An arginine on a loop of the target lies at the heart of this site, with a second arginine and a histidine close by and a helix alongside. The target is the UPF0102 protein SAMN04488242_1074 from Actinomycetes, and the binder is an antibody Fv.

Target sequence: MVRLGKVSRALGNHGERCAARYLETLGLEIVERNWRCPRGELDIVAFDPAEDTLVFVEVKTRSGPGFGSPLEAITYAKARRLYQLALLWLGSSGRRARHIRVDGVGVLFGGGAPQISHIRGIAS

Starting binder: VH: EVQLLESGGGLVQPGGSLRLSCAASGFTFSDSTLSWVRQAPGKGLEWVSSIRRVRGRTYYADSVKGRFTISRDNSKNTLYLQMNSLRAEDTAVYYCAREGDLSRNSEENEPVWGQGTTVTVSS VL: QAVLTQPASLSASPGASASLTCTLRSGISVIDKDVYWYQQKPGSPPQYLLRYLSDLFKQQGSGVPSRFSGSKDASANAGILLISGLQSEDEADYYCMISPIKGNVFGGGTKLTVL

Co-folded model of the target and the binder:
């Protein structure tokens, strides 16, 4: 039984796997998943070799018909906090990149194949 | 110890061609983003072209697009700039540079410049 | 309209401080730009000084004295190079640069005169 507008842990984990595969179809390399530090957590860290850019992706998963985009849950304030976490990750990782970017990926489950929505550069 | 040395500059007629070279040493050349920057007499710095460390993607200033070609030979640690259809306004000192990137506290992410080579385009 | 604007000249006395600005064109925010600074003396190539993205992500160039520092003024949409304790050898041209996805852009440069 799937709750309207709520997501079980298992469905959320599935949503993140869907987001990761979607990002790979764009040519991104998945570098890290579910990174945690005392100040918070990052869902997906990906690398875009075409732009020499580390992409920090917040994933929101929703289920059920009649709900708005999962990305409505990502506020400007949350995006700014993710940018700060991204800088912490970069400083500890030893990775090189020319740029960093924070993205949102929404995964909507219902009636068939999951629907993906993607907003590039939600923090600046 | 990191060094970039440009060569191939000289006097050329408008419409002519030149190829600049930049010999590199002291760093991992194949994993570096490299660029050409020029400076006309008495003027400021102008970015000309870059070749990226990742996938070798190339970028050009609008003023040179279609006339100049940046390339690299990793087996020789050498960066090139092929300049065709030269114009008087291309007269400048041309610098080879290693670009920086977002990496914490690493000498490999610090920009480095060569000494420059002079190109004069004049009838 | 220039992408980066620097004042053409600036004068300051030995021992004082100089604050050099690099203002981005309206529509391009300084907040997410890694701002690089270079010093150039007559007859020499530019030398890297430092870069500043944020207090958490900045870099002093090798051998560059700590009296050189970078910052940003978000309300003015500008990168800032501060040189404290000015010395005569700081007299030079100073350039800022940013690295958009599709290339690099330099400011026009500021000639700093000491004394």
């Amino acid at each position: 039984m799937v709750r309207l507008g709520k997501v079980s842990r298992a469905l959320g984990n599935h949503g993140e796997r869907c987001a990761a595969r979607y990002l790979e179809t764009l040519g991104l390399e998945i570098v890290e998943r579910n990174w945690r530090c005392p100040r918070g957590e990052l869902d997906i860290v990906a690398f875009d070799p075409a732009e020499d850019t580390l992409v920090f992706v917040e994933v929101k998963t929703r289920s059920g018909p009649g709900f708005g985009s999962p990305l409505e849950a990502i506020t400007y304030a949350k995006a700014r906090r993710l940018y700060q976490l991204a800088l912490l990750w970069l400083g500890s990782s030893g990775r090189r990149a020319r740029h960093i970017r924070v993205d949102g990926v929404g995964v909507l489950f219902g009636g068939g194949a999951p629907q993906i929505s993607h907003i590039r550069g939600i923090a600046s | 110890e990191v060094q970039l040395l440009e060569s191939g500059g000289g006097l050329v007629q408008p419409g002519g061609s030149l190829r600049l070279s930049c010999a590199a040493s002291g760093f991992t050349f194949s994993d570096s983003t490299l660029s050409w920057v020029r400076q006309a007499p008495g003027k400021g710095l102008e970015w000309v072209s870059s070749i990226r460390r990742v996938r070798g993607r190339t970028y050009y200033a609008d003023s040179v697009k279609g006339r100049f070609t940046i390339s690299r030979d990793n087996s020789k640690n050498t960066l090139y700039l092929q300049m065709n259809s030269l114009r008087a306004e291309d007269t400048a000192v041309y610098y080879c540079a290693r670009e920086g990137d977002l990496s914490r506290n690493s000498e490999e992410n610090e920009p480095v410049w060569g000494q420059g080579t002079t190109v004069t385009v004049s009838s | 309209q220039a992408v980066l604007t620097q004042p053409a000249s600036l004068s300051a006395s030995p021992g004082a401080s100089a604050s050099l600005t690099c203002t981005l064109r309206s529509g391009i925010s300084v907040i997410d730009k890694d701002v690089y600074w270079y010093q150039q003396k007559p007859g020499s190539p530019p030398q890297y000084l430092l870069r500043y993205l944020s207090d958490l992500f900045k870099q002093q160039g090798s051998g560059v004295p700590s009296r050189f520092s970078g910052s940003k003024d978000a309300s003015a949409n500008a990168g800032i190079l501060l040189i404290s304790g000015l010395q005569s050898e700081d007299e030079a041209d100073y350039y800022c640069m940013i690295s958009p996805i599709k290339g690099n852009v330099f400011g026009g440069g500021t000639k700093l005169t000491v004394l």

Every structure and effect described here is computed, not measured. H: and L: mark the binder's heavy and light chains, each numbered sequentially, and residues without a prefix belong to the target.

Is the L:F57G variant worth pursuing for binding?

Prediction: No, it binds far worse than the start. In CDR-L2, the ring of L:F57 rests against L90 on the target helix. Glycine removes that hydrophobic contact and may loosen the loop, and the variant cannot be placed reliably on the target.

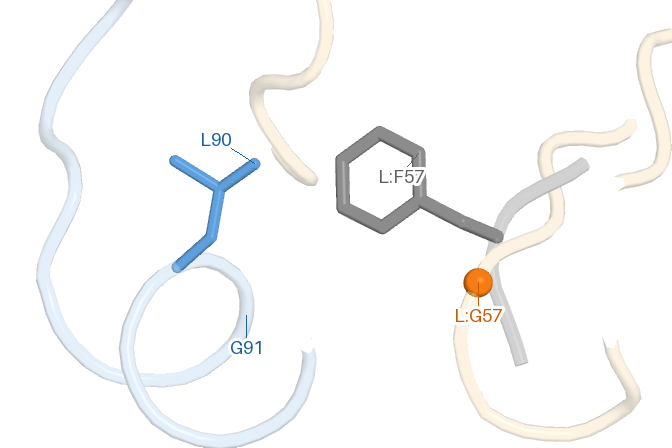
L:F57G near L90 and G91, with the old side chain gray, the new residue orange and target residues blue. Dashes in these pictures mark polar contacts in a single prediction; the text follows the consensus of the predictions, so the two can differ.

Would the L:I101P variant outcompete the running best for the target?

Prediction: No, plausibly it would lose. L:I101 in CDR-L3 lies against E51 and H99. Proline has less reach and restricts the backbone, which may spoil that fit, though the new contacts are uncertain.

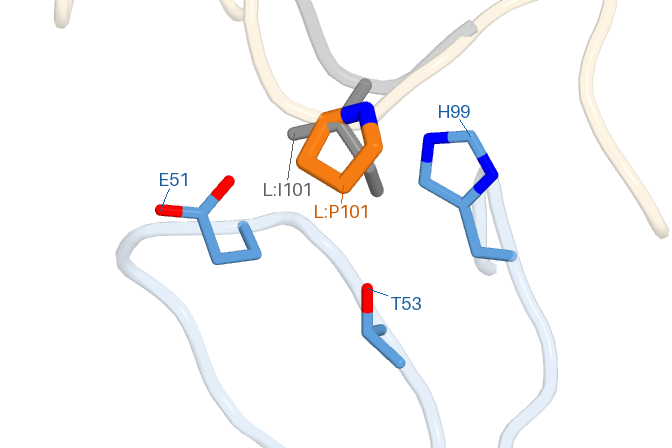
L:I101P beside E51, T53 and H99.

Does H:E99Q together with L:I101E improve binding to the target?

Prediction: No, it makes binding much worse, and the start remains the running best. Glutamine removes the charge behind the salt bridge from H:E99, in CDR-H3, to R98, while L:E101 would put an acid beside E51. No dependable pose emerges, and either substitution could be responsible.

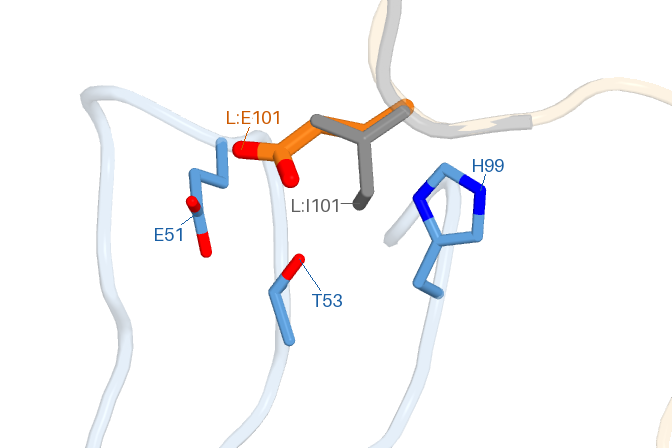
L:I101E overlaid on the earlier pose, with E51, T53 and H99.

What would you expect L:S99N to do to the strength of binding, if anything?

Prediction: Probably strengthen it, making this design the running best. L:S99 in CDR-L3 has a backbone hydrogen bond to H99. Asparagine keeps it, adds one to R98 and leans against that arginine. Elsewhere, H:L102 meets L90, and L:L56 meets L87 and L88. The larger neutral side chain may seat the binder more snugly.

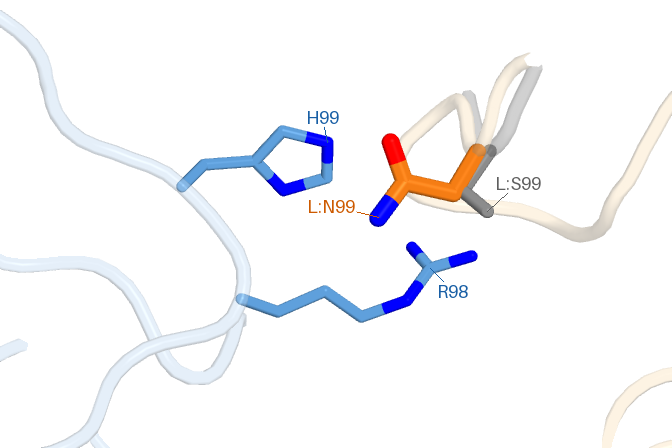
L:S99N beside R98 and H99.

Should I prioritize L:N99D when choosing which binders to make?

Prediction: No, deprioritize it; binding falls sharply. Asparagine engages R98 and H99, whereas the aspartate variant finds no convincing placement. The two are nearly the same shape, so the likely trouble is burying a negative charge, even with an arginine nearby.

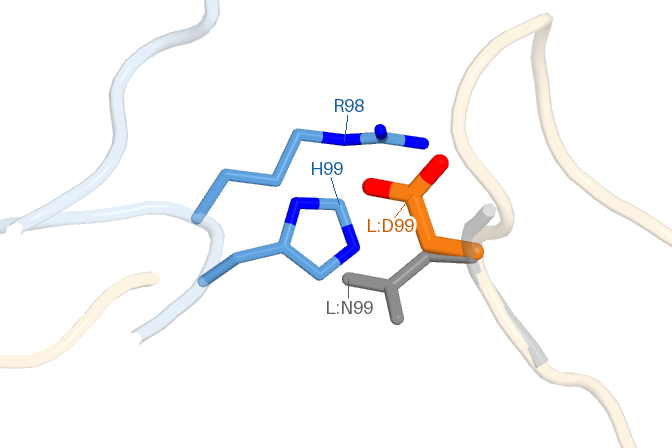
L:N99D overlaid on the earlier pose, with R98 and H99.

Is the design with H:R55S and H:L102I worth pursuing?

Prediction: No, it binds worse. In CDR-H2, H:R55 lies against P49, which serine only grazes. In CDR-H3, H:I102 keeps leucine's backbone hydrogen bond with A97 and its packing against R98 and H99, but trades L90 for I100. The bond from H:R57 to the A50 backbone also goes. New light-chain contacts with Y83, Q84 and S124 apparently fail to compensate, and neither substitution can be blamed alone.

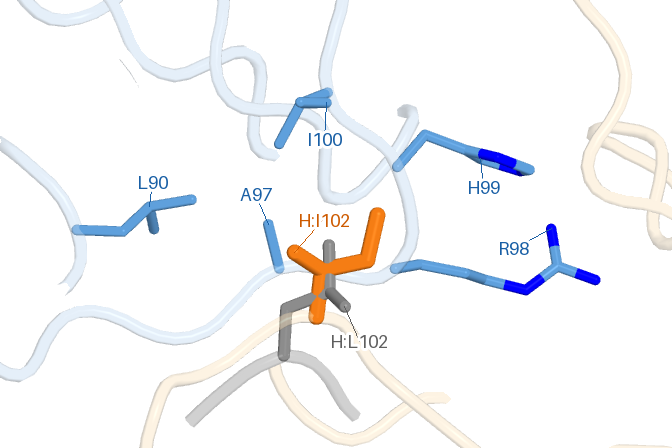
H:L102I among L90, A97, R98, H99 and I100.

Would the L:I31F variant outcompete the running best?

Prediction: Yes, plausibly by a wide margin, and it is carried forward. L:I31 in CDR-L1 has no lasting contact with the target, but phenylalanine reaches R80 and Y83 on the helix. A flat ring suits both arginine and tyrosine, which probably explains the gain. Hydrogen bonds also form from L:S29 to R80 and from H:R104 to the G91 backbone.

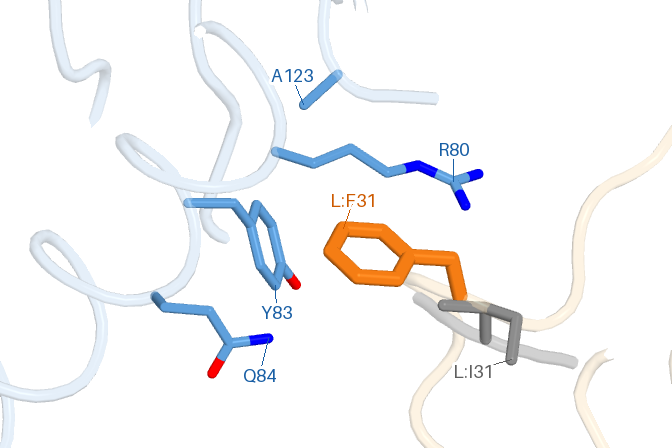
L:I31F with R80, Y83, Q84 and A123.

Does L:F31Q improve binding to the target?

Prediction: No, it makes binding far worse. Glutamine gives up the packing against R80 and Y83 and finds no stable partner. The binder shifts, losing the hydrogen bonds from L:S29 to R80 and from H:R104 to G91. A flexible polar side chain seems a poor stand-in for the ring.

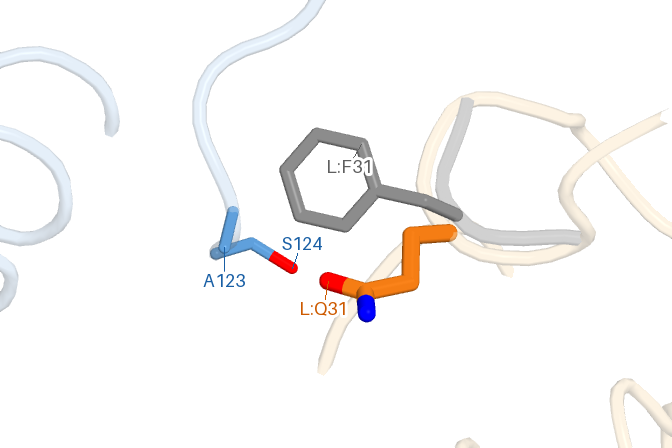
L:F31Q near A123 and S124, with the old binder overlaid on the new pose.

What would you expect L:V35I to do to binding?

Prediction: Probably nothing, so the running best stands. Neither valine nor isoleucine at this CDR-L1 position touches the target consistently, so the extra carbon presumably has little to act on.

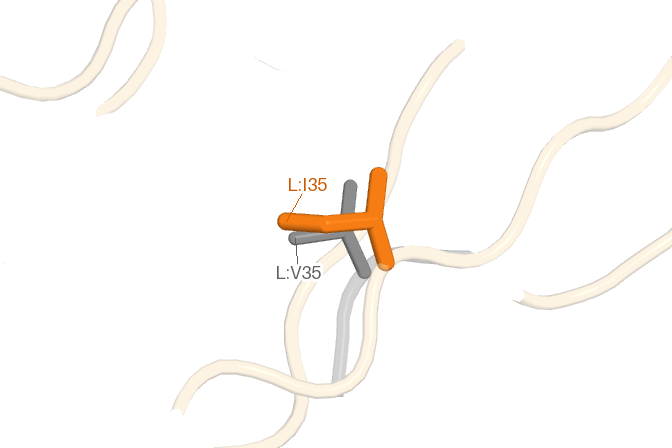
L:V35I, with no target residue close enough to draw.

Should I prioritize L:N99E?

Prediction: No, binding falls steeply. Asparagine rests against R98 and bonds to H99 through its backbone, while the glutamate variant has no trustworthy pose. Acids of both lengths fare badly, which points to charge more than reach.

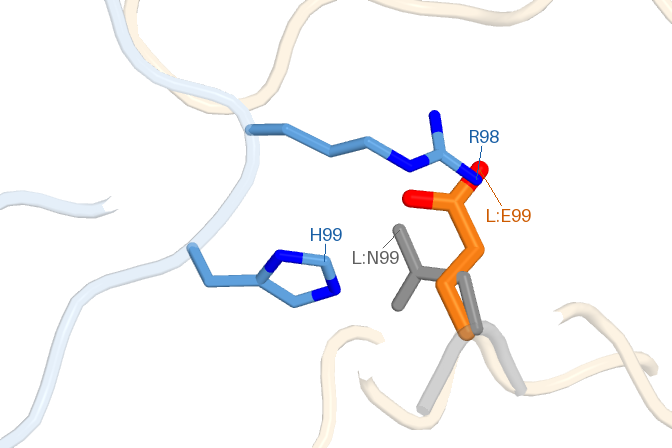
L:N99E overlaid on the earlier pose, with R98 and H99.

Is the L:I101Y variant worth pursuing?

Prediction: Not for binding; it is about unchanged, and isoleucine stays. Tyrosine keeps the H99 contact and drops the one with E51. Its backbone bonds to R98, as do those of L:P100 and L:G103, while L:N99 stops packing there. These gains and losses appear to cancel.

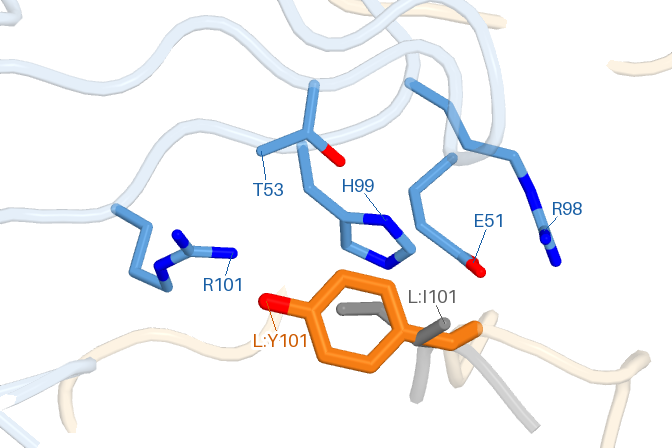
L:I101Y with E51, T53, R98, H99 and R101.

Would the design with H:D101L and L:V35I outcompete the running best?

Prediction: Yes, plausibly it would, and both substitutions are kept. In CDR-H3, leucine gives up aspartate's salt bridge with R96 but still lies against that arginine, perhaps suiting its hydrocarbon stem. H:R104 moves its hydrogen bond from the backbone of G91 to that of S93, and the L:P100 backbone bonds to R98. L:I35 still has no regular contact and is neutral alone, so H:D101L is the likelier cause, though the two could cooperate.

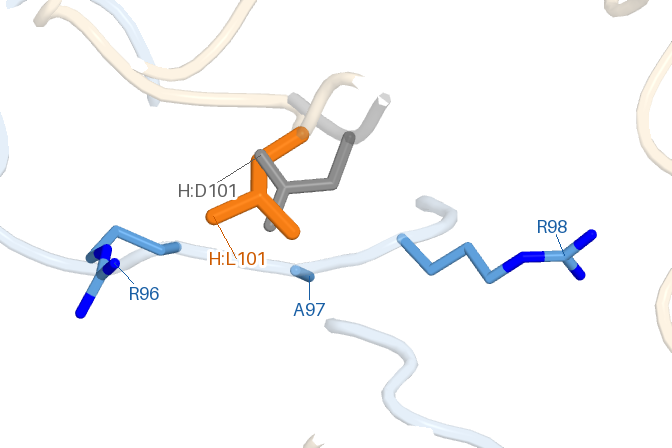
H:D101L beside R96, A97 and R98.

Does H:D31E with H:Y59L improve binding?

Prediction: No, the pair is roughly neutral and is not kept. In CDR-H1, glutamate preserves aspartate's salt bridge with R96. In CDR-H2, leucine loses only tyrosine's glancing touch on A50. Around R98, H:E99 gains packing as H:R52 loses it, suggesting a rearrangement with little net effect.

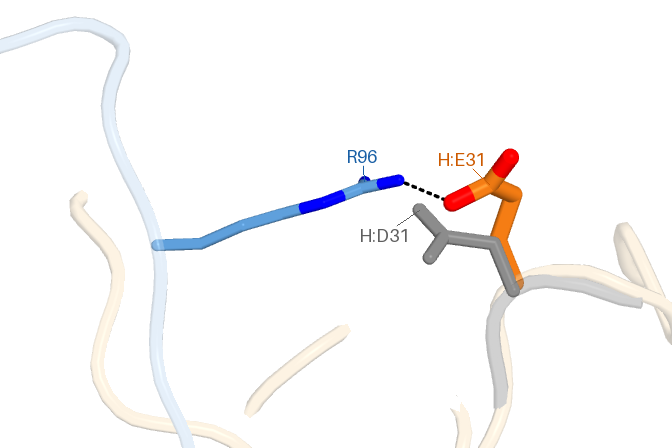
H:D31E beside R96.

What would you expect L:F57V and L:G103V together to do to binding?

Prediction: Probably weaken it. L:V57 meets L87 and I100 in place of the ring's contact with L90, and L:V103 in CDR-L3 loses glycine's faint contact with R98. The salt bridge from H:E99 to R98 disappears, although H:R55 gains one with E29. Either the missing ring or the bulkier CDR-L3 could be the cause.

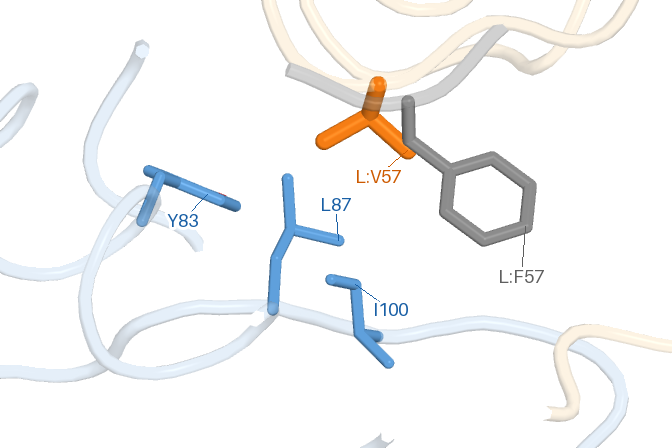
L:F57V with Y83, L87 and I100, the old binder overlaid on the new pose.

Should I prioritize L:N99L when choosing which binders to make?

Prediction: No particular reason; binding is about the same, and asparagine stays. Leucine retains the backbone hydrogen bond to H99. R98 gains bonds from the backbones of L:I101 and L:G103 and loses one from L:N104. The amide therefore seems dispensable when an uncharged side chain of similar size replaces it.

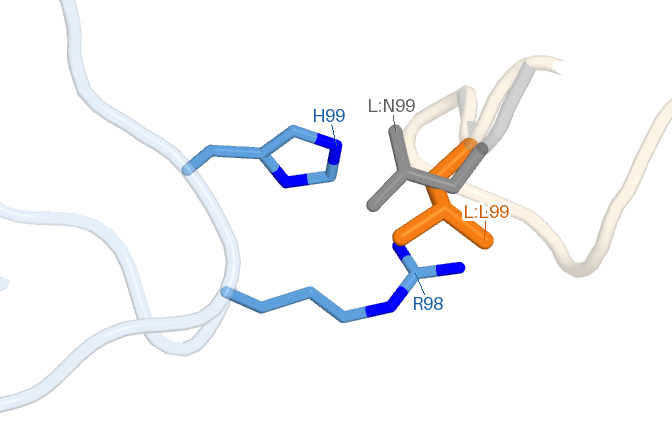
L:N99L beside R98 and H99.

Is the design with L:F31Q and L:I101S worth pursuing?

Prediction: No, it binds worse. Glutamine leaves R80 and Y83 and merely brushes A123, while its neighbors L:S29 and L:D32 lose their bonds to R80 and S124, respectively. Serine keeps isoleucine's contact with E51 but not H99. L:F31Q is harmful alone and probably contributes, while the part played by serine is unresolved.

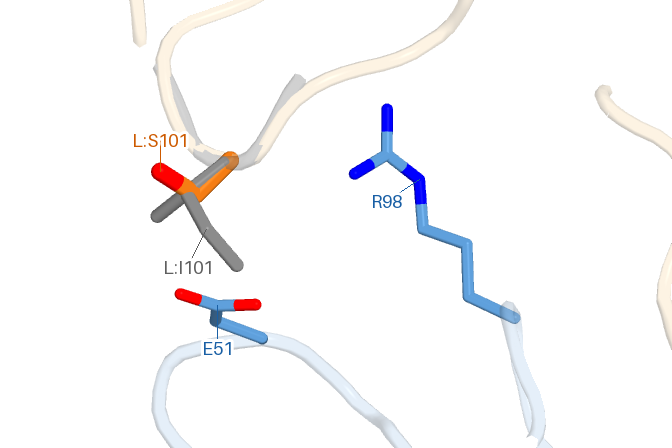
L:I101S with E51 and R98, the old binder overlaid on the new pose.

Which design comes out best overall?

The one carrying L:S99N, L:I31F, H:D101L and L:V35I. It is predicted to bind far better than the start, with a confidently modelled interface.

Final binder: VH: EVQLLESGGGLVQPGGSLRLSCAASGFTFSDSTLSWVRQAPGKGLEWVSSIRRVRGRTYYADSVKGRFTISRDNSKNTLYLQMNSLRAEDTAVYYCAREGLLSRNSEENEPVWGQGTTVTVSS VL: QAVLTQPASLSASPGASASLTCTLRSGISVFDKDIYWYQQKPGSPPQYLLRYLSDLFKQQGSGVPSRFSGSKDASANAGILLISGLQSEDEADYYCMINPIKGNVFGGGTKLTVL

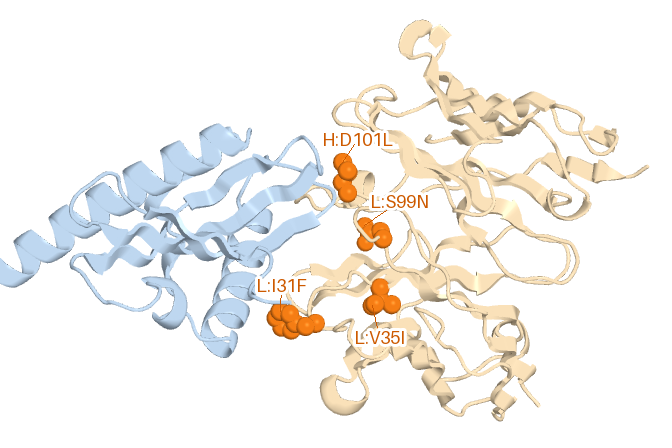
The whole final complex, with the target pale blue, the binder pale orange and side chains that differ from the start as orange spheres.

What does this target want from a binder?

The predictions favor a close grip on the stretch from R96 to H99. Acids at H:D31 and H:E108 pair with R96, H:E99 pairs with R98, and H:L102 and CDR-L3 supply backbone hydrogen bonds. Yet nearby arginines do not always call for an acid: leucine appears preferable to aspartate at H:101, and L:99 does best with a medium-sized, uncharged asparagine or leucine. At L:101, isoleucine or tyrosine provides bulk against H99.

On the helix, the predictions favor aromatic rings, with L:F31 against R80 and Y83 and L:F57 against L90. They argue against acids at L:99, proline at L:101, glycine at L:57 and glutamine at L:31. Removing the charge of H:E99, placing an acid at L:101 and shortening H:R55 also look risky, though that evidence comes only from paired substitutions.